Substitutions in an antibody Fv modelled against a DUF5680 protein

The binder covers a mixed surface of a DUF5680 domain-containing protein from an Anaerolineae bacterium: several strands, a helix with exposed acidic side chains, and the neighbouring loops. All structures and outcomes here come from computer modelling, and none has been tested in the laboratory.

Target sequence: MDLRELERFIILAREHTCLGRSRRLPPERPGAVEIVYREGSLSYRDSYFGQNRLIGQEVVRRAGTVVWGMNYLILIHDLPLAGEELAAFLQRAQLARYRERRLLGPHLFQERNLRYEDRNQGDLAFFQGETQVFYQQEELFRMHYCGGLVR

Starting Fv: VH: EVQLVQSGAEVKKPGDSLKISCKGSGYTFTDHHIGWVRQKPGKGLEWMGIISPKRDYTRYSPSSLGQVSISVDKSISTAYLQWSSLKASDTAMYYCARIDSYFVGRKFSDHFDYWGQGTLVTVSS VL: QSVLTQPPSVSAAPGQKVTISCSGSNSIIGSSYVSWYQQLPETAPKLLIYEDDQRASGIPDRFSGSKSGTSATLGITGLQTGDEADYYCGTFDISLSAYVFGTGTKVTVL

In silico complex, binder last:
């Protein structure tokens, strides 16, 4: 599986998750929330614990064998707006990047009082990065992530 | 145990002011938003607005904006709903409810997990 | 203006199953989690279901929730006389930046 094929699938899986088309499963790990998307021999699983402080992992399998993963840690502060508005903004910001058919590289997205900033280093094989959302100058959301190929 | 205890029933005339209360206990008051929901006689539930005690942030439904005021006093764990001039159409049962709000499945869940007993407000001449 | 439409009433005999639909636009039901509330006669509402299909604490498993497309459904199996109440769906409408309750459904146990 080359990196282009992997990137296409991760984008597709994340788009489906953003659009509510992925399945939430009974978790394999007690207390986790797990979401799955499948296309042929490829599967994507997002598994995490917590609510406003989350720790989780995305994993891609090809024919049952793990080929890629990403670990993440999220902090969501107390909000000056409805949480659904933050979630919808995150989705629009992420979908804007996916329309460019890429997962990595710097990304800035802004609407009125909300600003999404993502910065990362490396490539799909080995990367790390950080996403922040600000309301005016105040941080609402922060994610640290790292991941790469598993083989 | 989480409880929301509301002030007692009110009988008022059009033009009167009114402030009703909702006292939270059994949890950290500033960790949750409080919502106000009205139910006119024989009608369904209607969301009026919310307040974040921690951020002193409020949001009103279109029908409530400019008609009522939502506030908190964090020192006594109490939320308020206030009218400067009541109308007969304000006759309703008013509930406060605690909001459980969190990020899950790439969305936010907002739901009213604990409710006060209600305050009946009757406005008649 | 956004409306969450429910049937005005449903009825069944004790022990039977009822389902209550909650329909709205994709900007409401499709984009946000749905909750369900029970209001027994002359009482405050009580949370039954949140996150589309998660039962609140203390709610028996004969209450269930599901969502498909722009419609959510509350199911009640093993209907009991104590289930006679009004039932409301609720969700956040992103387009209005507002929470919206459904029109309500009266469940009658025959």

Heavy-chain residues carry the prefix H:, light-chain residues L:, and target residues no prefix. Numbering is sequential along each chain. At the start, CDR-H3 reaches across the strands, CDR-H2 lies along the loop from Asp78 to Leu81, and CDR-L3 rests on the helix around Glu84 and Glu85. Each mutant is made from, and compared with, the best design so far, called the baseline.

1. With L:E51D, predicted binding is much weaker. In the baseline, L:Glu51 of CDR-L2 forms a salt bridge with Arg24, in a target loop. Aspartate keeps the charge but is one methylene shorter, so it may fall short of the arginine. The model cannot place this mutant reliably, which leaves that explanation unconfirmed. The baseline keeps its glutamate.

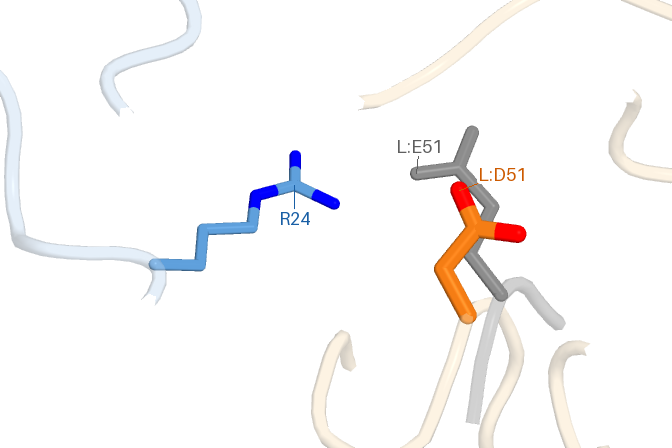
L:E51D beside Arg24, with the old side chain in gray, the new one in orange and the target in blue. Dashes in these pictures mark polar contacts in a single prediction; the text follows the consensus of the predictions, so the two can differ.

2. The combination H:R55Q, H:G105S and H:S109D is predicted to destabilize the complex severely. H:Arg55 of CDR-H2 lies along Asp78, Leu79 and Pro80 and pairs with Glu138, a salt bridge that neutral glutamine cannot make. In CDR-H3, H:Gly105 hydrogen-bonds through its backbone to Tyr48, while H:Ser109 grazes Glu84, where an aspartate could be repelled. No dependable binding geometry emerges, and the loss cannot be assigned to any one substitution. All are discarded.

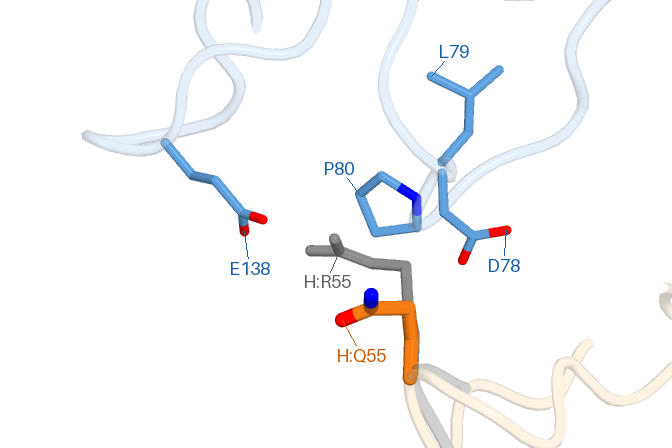
H:R55Q laid onto the earlier design's pose, with Asp78, Leu79, Pro80 and Glu138.

3. H:K54H is expected to hurt binding. This CDR-H2 position rests against Asp78 as either lysine or histidine, but the mutant loses the backbone hydrogen bond from H:Arg106 to Gln91. A mostly uncharged ring may suit the acidic neighbour less than lysine does, although the local contact does not explain the distant loss. Lysine stays.

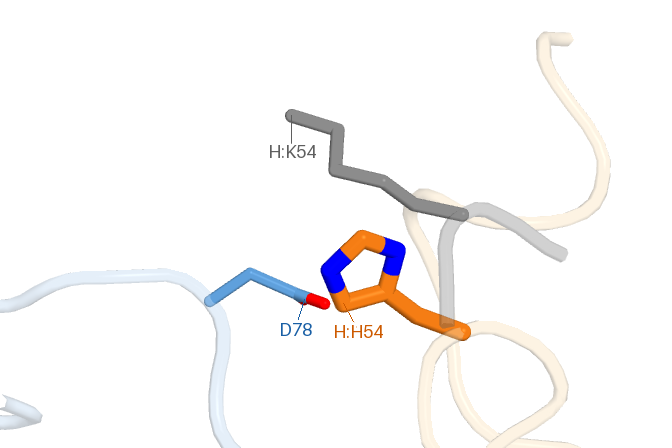
H:K54H next to Asp78.

4. A mutant carrying H:R55K, H:Y102E and H:F108L is far less likely to bind, by the model. Lysine preserves the charge facing Glu138. In CDR-H3, glutamate replaces a ring that lies on Gln51, and leucine shrinks the side chain covering Ile76, Leu79, Gly83, Glu84 and Leu86. Losing aromatic surface is a plausible cause, but the mutant's position is uncertain and the effects cannot be separated. The baseline is unchanged.

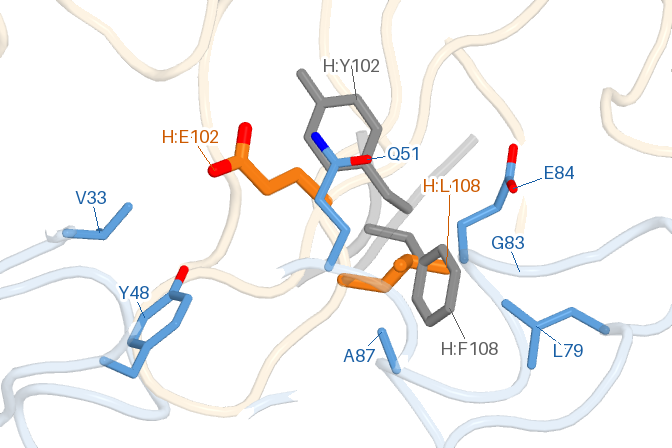
H:F108L and H:Y102E, shown with Val33, Tyr48, Gln51, Leu79, Gly83, Glu84 and Ala87.

5. Together, H:K54Y, L:S32D and L:I94T make predicted binding much weaker. Tyrosine removes a positive charge beside Asp78, and aspartate adds a negative one where CDR-L1 brushes Glu84. Threonine offers less nonpolar surface than L:Ile94, which sits on Glu84 and Ala88. Any of these could contribute, and the model finds no convincing arrangement to distinguish them. None is kept.

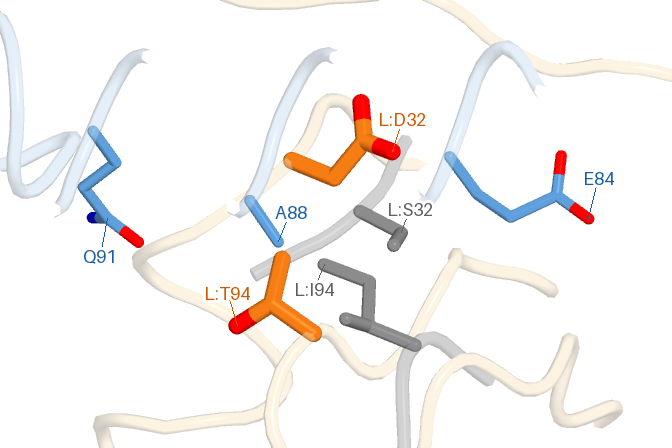
L:I94T and L:S32D near Glu84, Ala88 and Gln91.

6. L:I94L is predicted to stabilize the complex. Leucine at this CDR-L3 position retains the contacts with Glu84 and Ala88 and also reaches Glu85. The two side chains are isomers, so the gain probably reflects shape: branching farther from the backbone may let leucine fit the helix better, including the nonpolar stems of its glutamates. This mutant becomes the baseline.

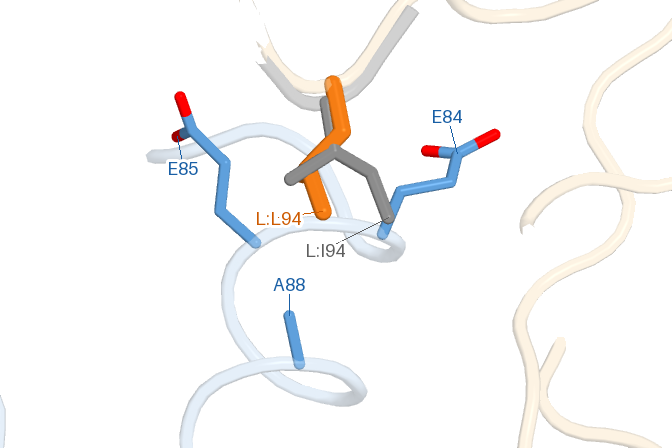
L:I94L against Glu84, Glu85 and Ala88.

7. The set H:R55Y, H:R59K and L:S32T is expected to hurt binding badly. Tyrosine cannot form the salt bridge to Glu138. Lysine shortens H:Arg59, the CDR-H2 partner of Glu85 in the starting design, and threonine adds a methyl group near Glu84. As in mutant 2, removing the charge at H:55 accompanies an unreliable model of the complex, but other substitutions again confound the comparison. The set is dropped.

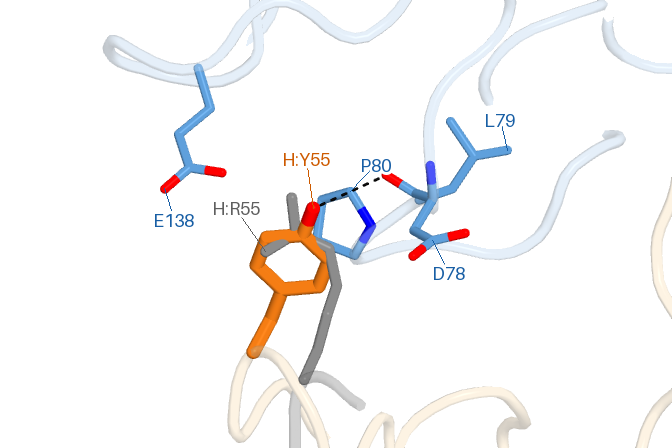
H:R55Y with Asp78, Leu79, Pro80 and Glu138.

8. L:Y99R leaves the Fv much less likely to bind, by the model, with no well-defined placement on the target. L:Tyr99 of CDR-L3 has no persistent target contact, so the contacts do not explain the loss. Residues at this end of the loop often help join the heavy and light domains, and arginine might disturb that support. Tyrosine is retained.

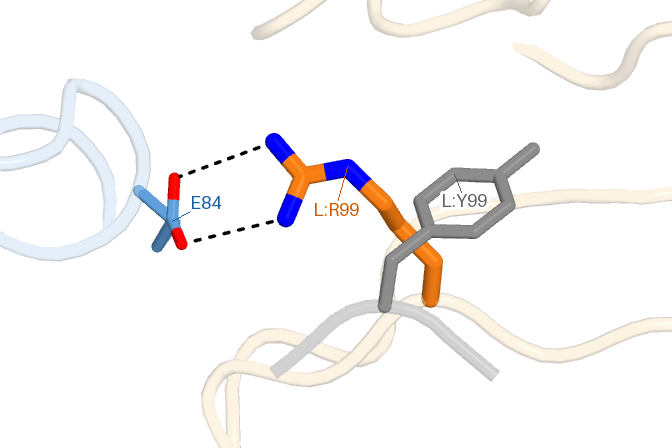
L:Y99R and the target's Glu84.

9. L:F92P is predicted to destabilize the complex greatly. The ring of L:Phe92, in CDR-L3, lies against Ala82 and Glu84 where the target's loop enters the helix. Proline removes that ring and restricts the backbone, so both packing and loop shape may suffer. The mutant does not dock convincingly and is set aside.

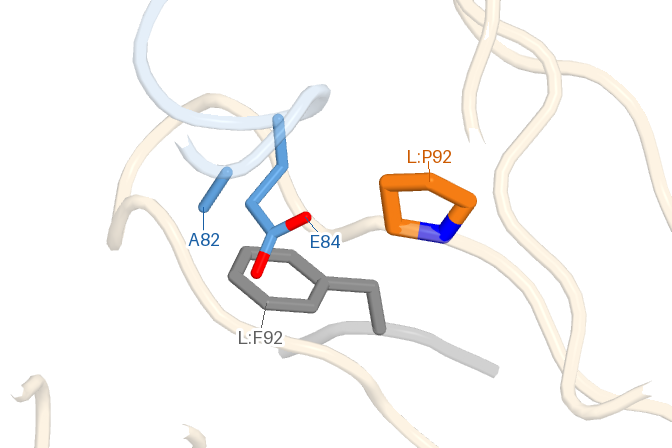
L:F92P beside Ala82 and Glu84.

10. With L:F92Y, predicted binding is stronger. Tyrosine preserves the packing on Ala82 and Glu84 and adds both contact and a hydrogen bond with Glu85. The likely advantage is a hydroxyl that satisfies a carboxylate without sacrificing the ring. CDR-H2 also adjusts: H:Ser52 hydrogen-bonds to Asp78, as does H:His33 of CDR-H1, while H:Arg55 leaves Leu79 and Pro80, and H:Tyr57 trades Leu81 for Leu79. The new baseline carries L:I94L and L:F92Y.

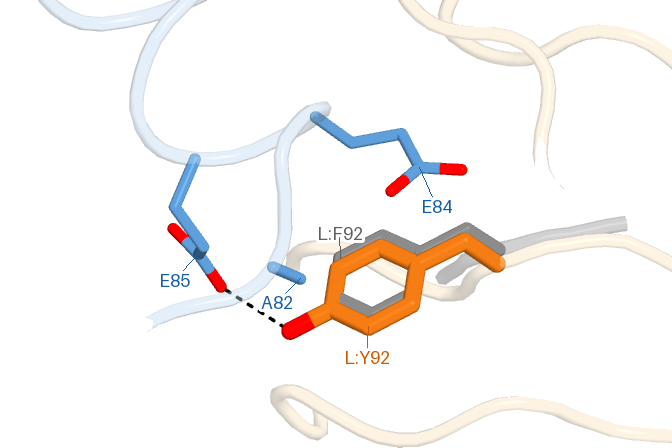
L:F92Y with Ala82, Glu84 and Glu85.

11. H:S109I is expected to hurt binding considerably. Serine only skims Glu84, and isoleucine has no lasting target contact. Elsewhere, H:Tyr57 loses Leu79 and its hydrogen bond to Glu138, and H:Arg59 leaves Leu81, although H:Arg55 regains Pro80 and H:Phe103 reaches Ala87. These shifts do not clearly account for so large a loss; a bulky, branched residue may distort CDR-H3. Serine remains.

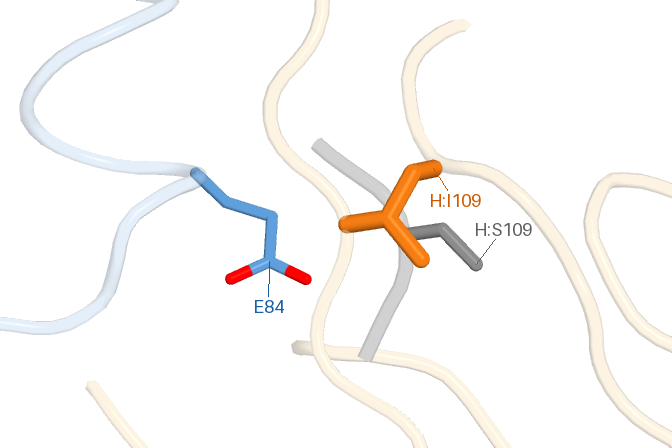
H:S109I near Glu84.

12. H:D100N leaves predicted binding essentially unchanged. Neither residue at this CDR-H3 position makes steady contact with the target. The amide is similar in size to the carboxylate, and the charge appears to matter little here. With no gain, the baseline keeps aspartate.

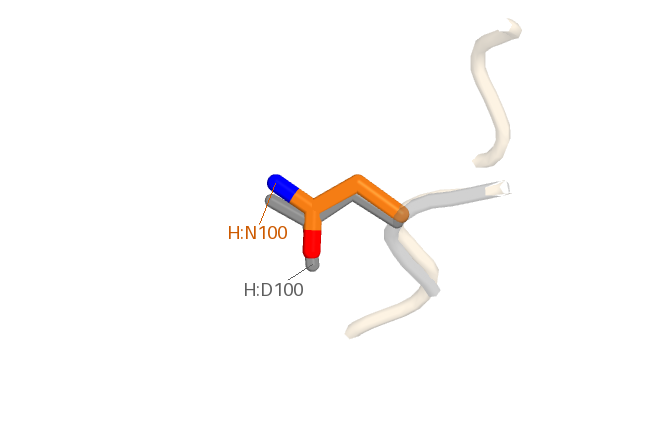
H:D100N, with no target residue close enough to be drawn.

13. With H:Y57R, the Fv is about as likely to bind as before, by the model. This CDR-H2 tyrosine covers Asp78, Leu79 and Pro80 and hydrogen-bonds to Glu138, whereas arginine touches only Pro80. Nearby H:Arg55 may compensate, since it gains a salt bridge and a hydrogen bond with Asp78 and packs against Pro80. The substitution is not adopted.

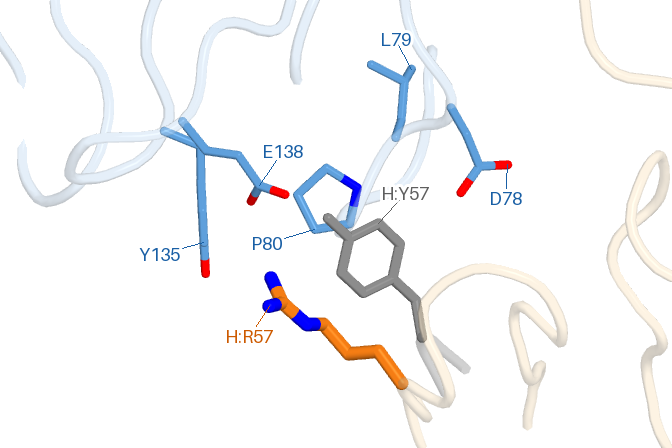
H:Y57R among Asp78, Leu79, Pro80, Tyr135 and Glu138.

14. H:Y102D is predicted to destabilize the complex. Aspartate replaces ring packing on Gln51 with a hydrogen bond, and CDR-H3 rearranges. The backbone bonds from H:Ser101 to Asn52 and from H:Gly105 to Tyr48 disappear, though H:Phe103 takes up Tyr48. H:Arg106 loses its bond to Thr17 and approaches the like-charged Arg14. The ring may therefore help position the loop, which also fits mutant 4. Tyrosine stays.

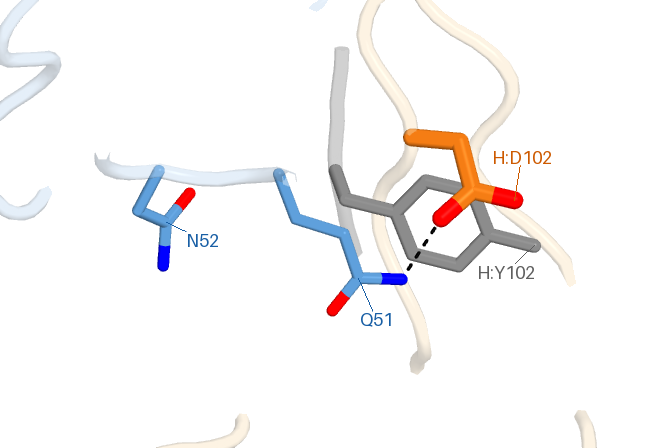
H:Y102D beside Gln51 and Asn52.

15. For H:S52I, H:S109G and L:Y92L together, predicted binding is much weaker. Isoleucine cannot reproduce the hydrogen bond from H:Ser52 to Asp78, and glycine may loosen CDR-H3 near Glu84. Leucine lacks both the ring that covers Ala82 and Glu84 and the hydroxyl that meets Glu85. The model settles on no trustworthy complex, and the individual costs are unknown. The baseline stands.

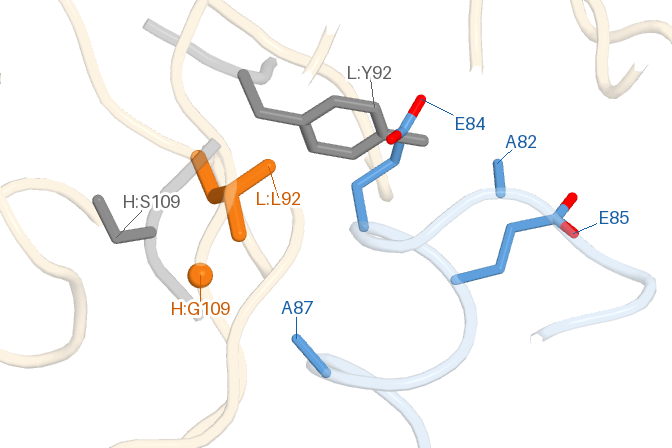
L:Y92L and H:S109G with Ala82, Glu84, Glu85 and Ala87.

16. The combination H:R55K, H:G105L and H:F108W is expected to help binding. H:Lys55 gives up packing on Asp78 but keeps the salt bridge to Glu138. H:Leu105 retains the backbone bond to Tyr48 and adds side-chain contact with Arg23, Arg24, Val33 and Ile35. H:Trp108 lays a larger ring on Ile76, Leu79, Gly83 and Glu84, the same partners as before. H:Phe103 gains Ala87 and L:Gln54 gains Arg24, while H:Val104 leaves Val33 and the bonds from H:His33 to Asp78 and H:Arg106 to Thr17 are lost. Filling the space beside glycine is an appealing explanation, but no substitution is tested alone. The result does show that lysine at H:55, also present in mutant 4, can be accommodated. All three are kept.

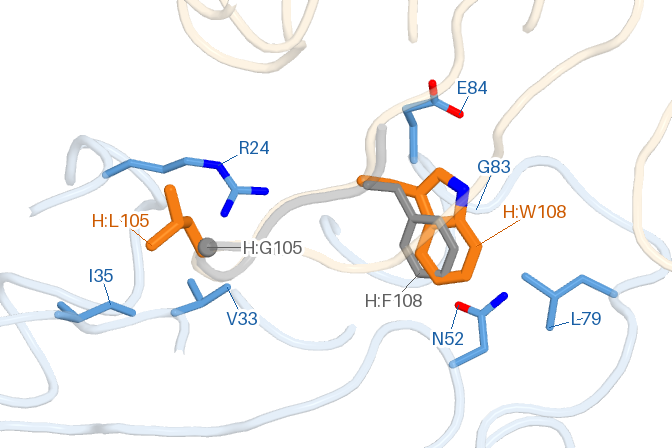
H:F108W and H:G105L with Arg24, Val33, Ile35, Asn52, Leu79, Gly83 and Glu84.

Mutant 16 is the best design overall. It carries H:R55K, H:G105L, H:F108W, L:F92Y and L:I94L, its interface is modelled with confidence, and its predicted binding is much stronger than that of the starting Fv.

Final Fv: VH: EVQLVQSGAEVKKPGDSLKISCKGSGYTFTDHHIGWVRQKPGKGLEWMGIISPKKDYTRYSPSSLGQVSISVDKSISTAYLQWSSLKASDTAMYYCARIDSYFVLRKWSDHFDYWGQGTLVTVSS VL: QSVLTQPPSVSAAPGQKVTISCSGSNSIIGSSYVSWYQQLPETAPKLLIYEDDQRASGIPDRFSGSKSGTSATLGITGLQTGDEADYYCGTYDLSLSAYVFGTGTKVTVL

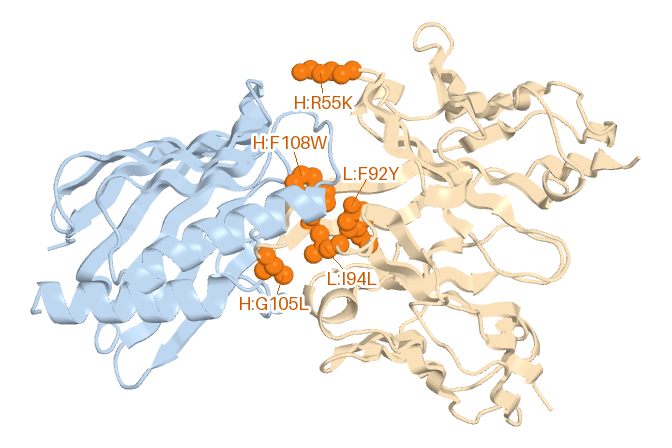
The final complex, with the target in pale blue, the binder in pale orange and the side chains that differ from the start as orange spheres.

Against this target, the predictions favor a CDR-H3 that surrounds a charged anchor with broad nonpolar contacts. H:Arg106, never substituted, pairs with Asp46 and Glu58 and hydrogen-bonds to Tyr44. Around it, the best design has aromatic rings at H:102 on Gln51, H:103 on Leu54 and Ile76, and H:108 on Ile76 and Leu79, with leucine at H:105 over Val33 and Ile35.

On the helix, the favored residues are tyrosine at L:92, which both packs and hydrogen-bonds to Glu85, and leucine at L:94. At the edges, the predictions favor a full-length glutamate at L:51 for Arg24 and lysine at H:54 beside Asp78. They are also consistent with keeping serine at H:52 for Asp78 and a positive charge at H:55 for Glu138. The substitutions tried at H:57 and H:100 are tolerated.

The changes to avoid, by the model, are shortening L:Glu51, losing the ring at L:92 and placing an acid at H:102. Replacing H:Ser109 or L:Tyr99 also calls for caution, since residues with little or no target contact may still support the loops that make the interface.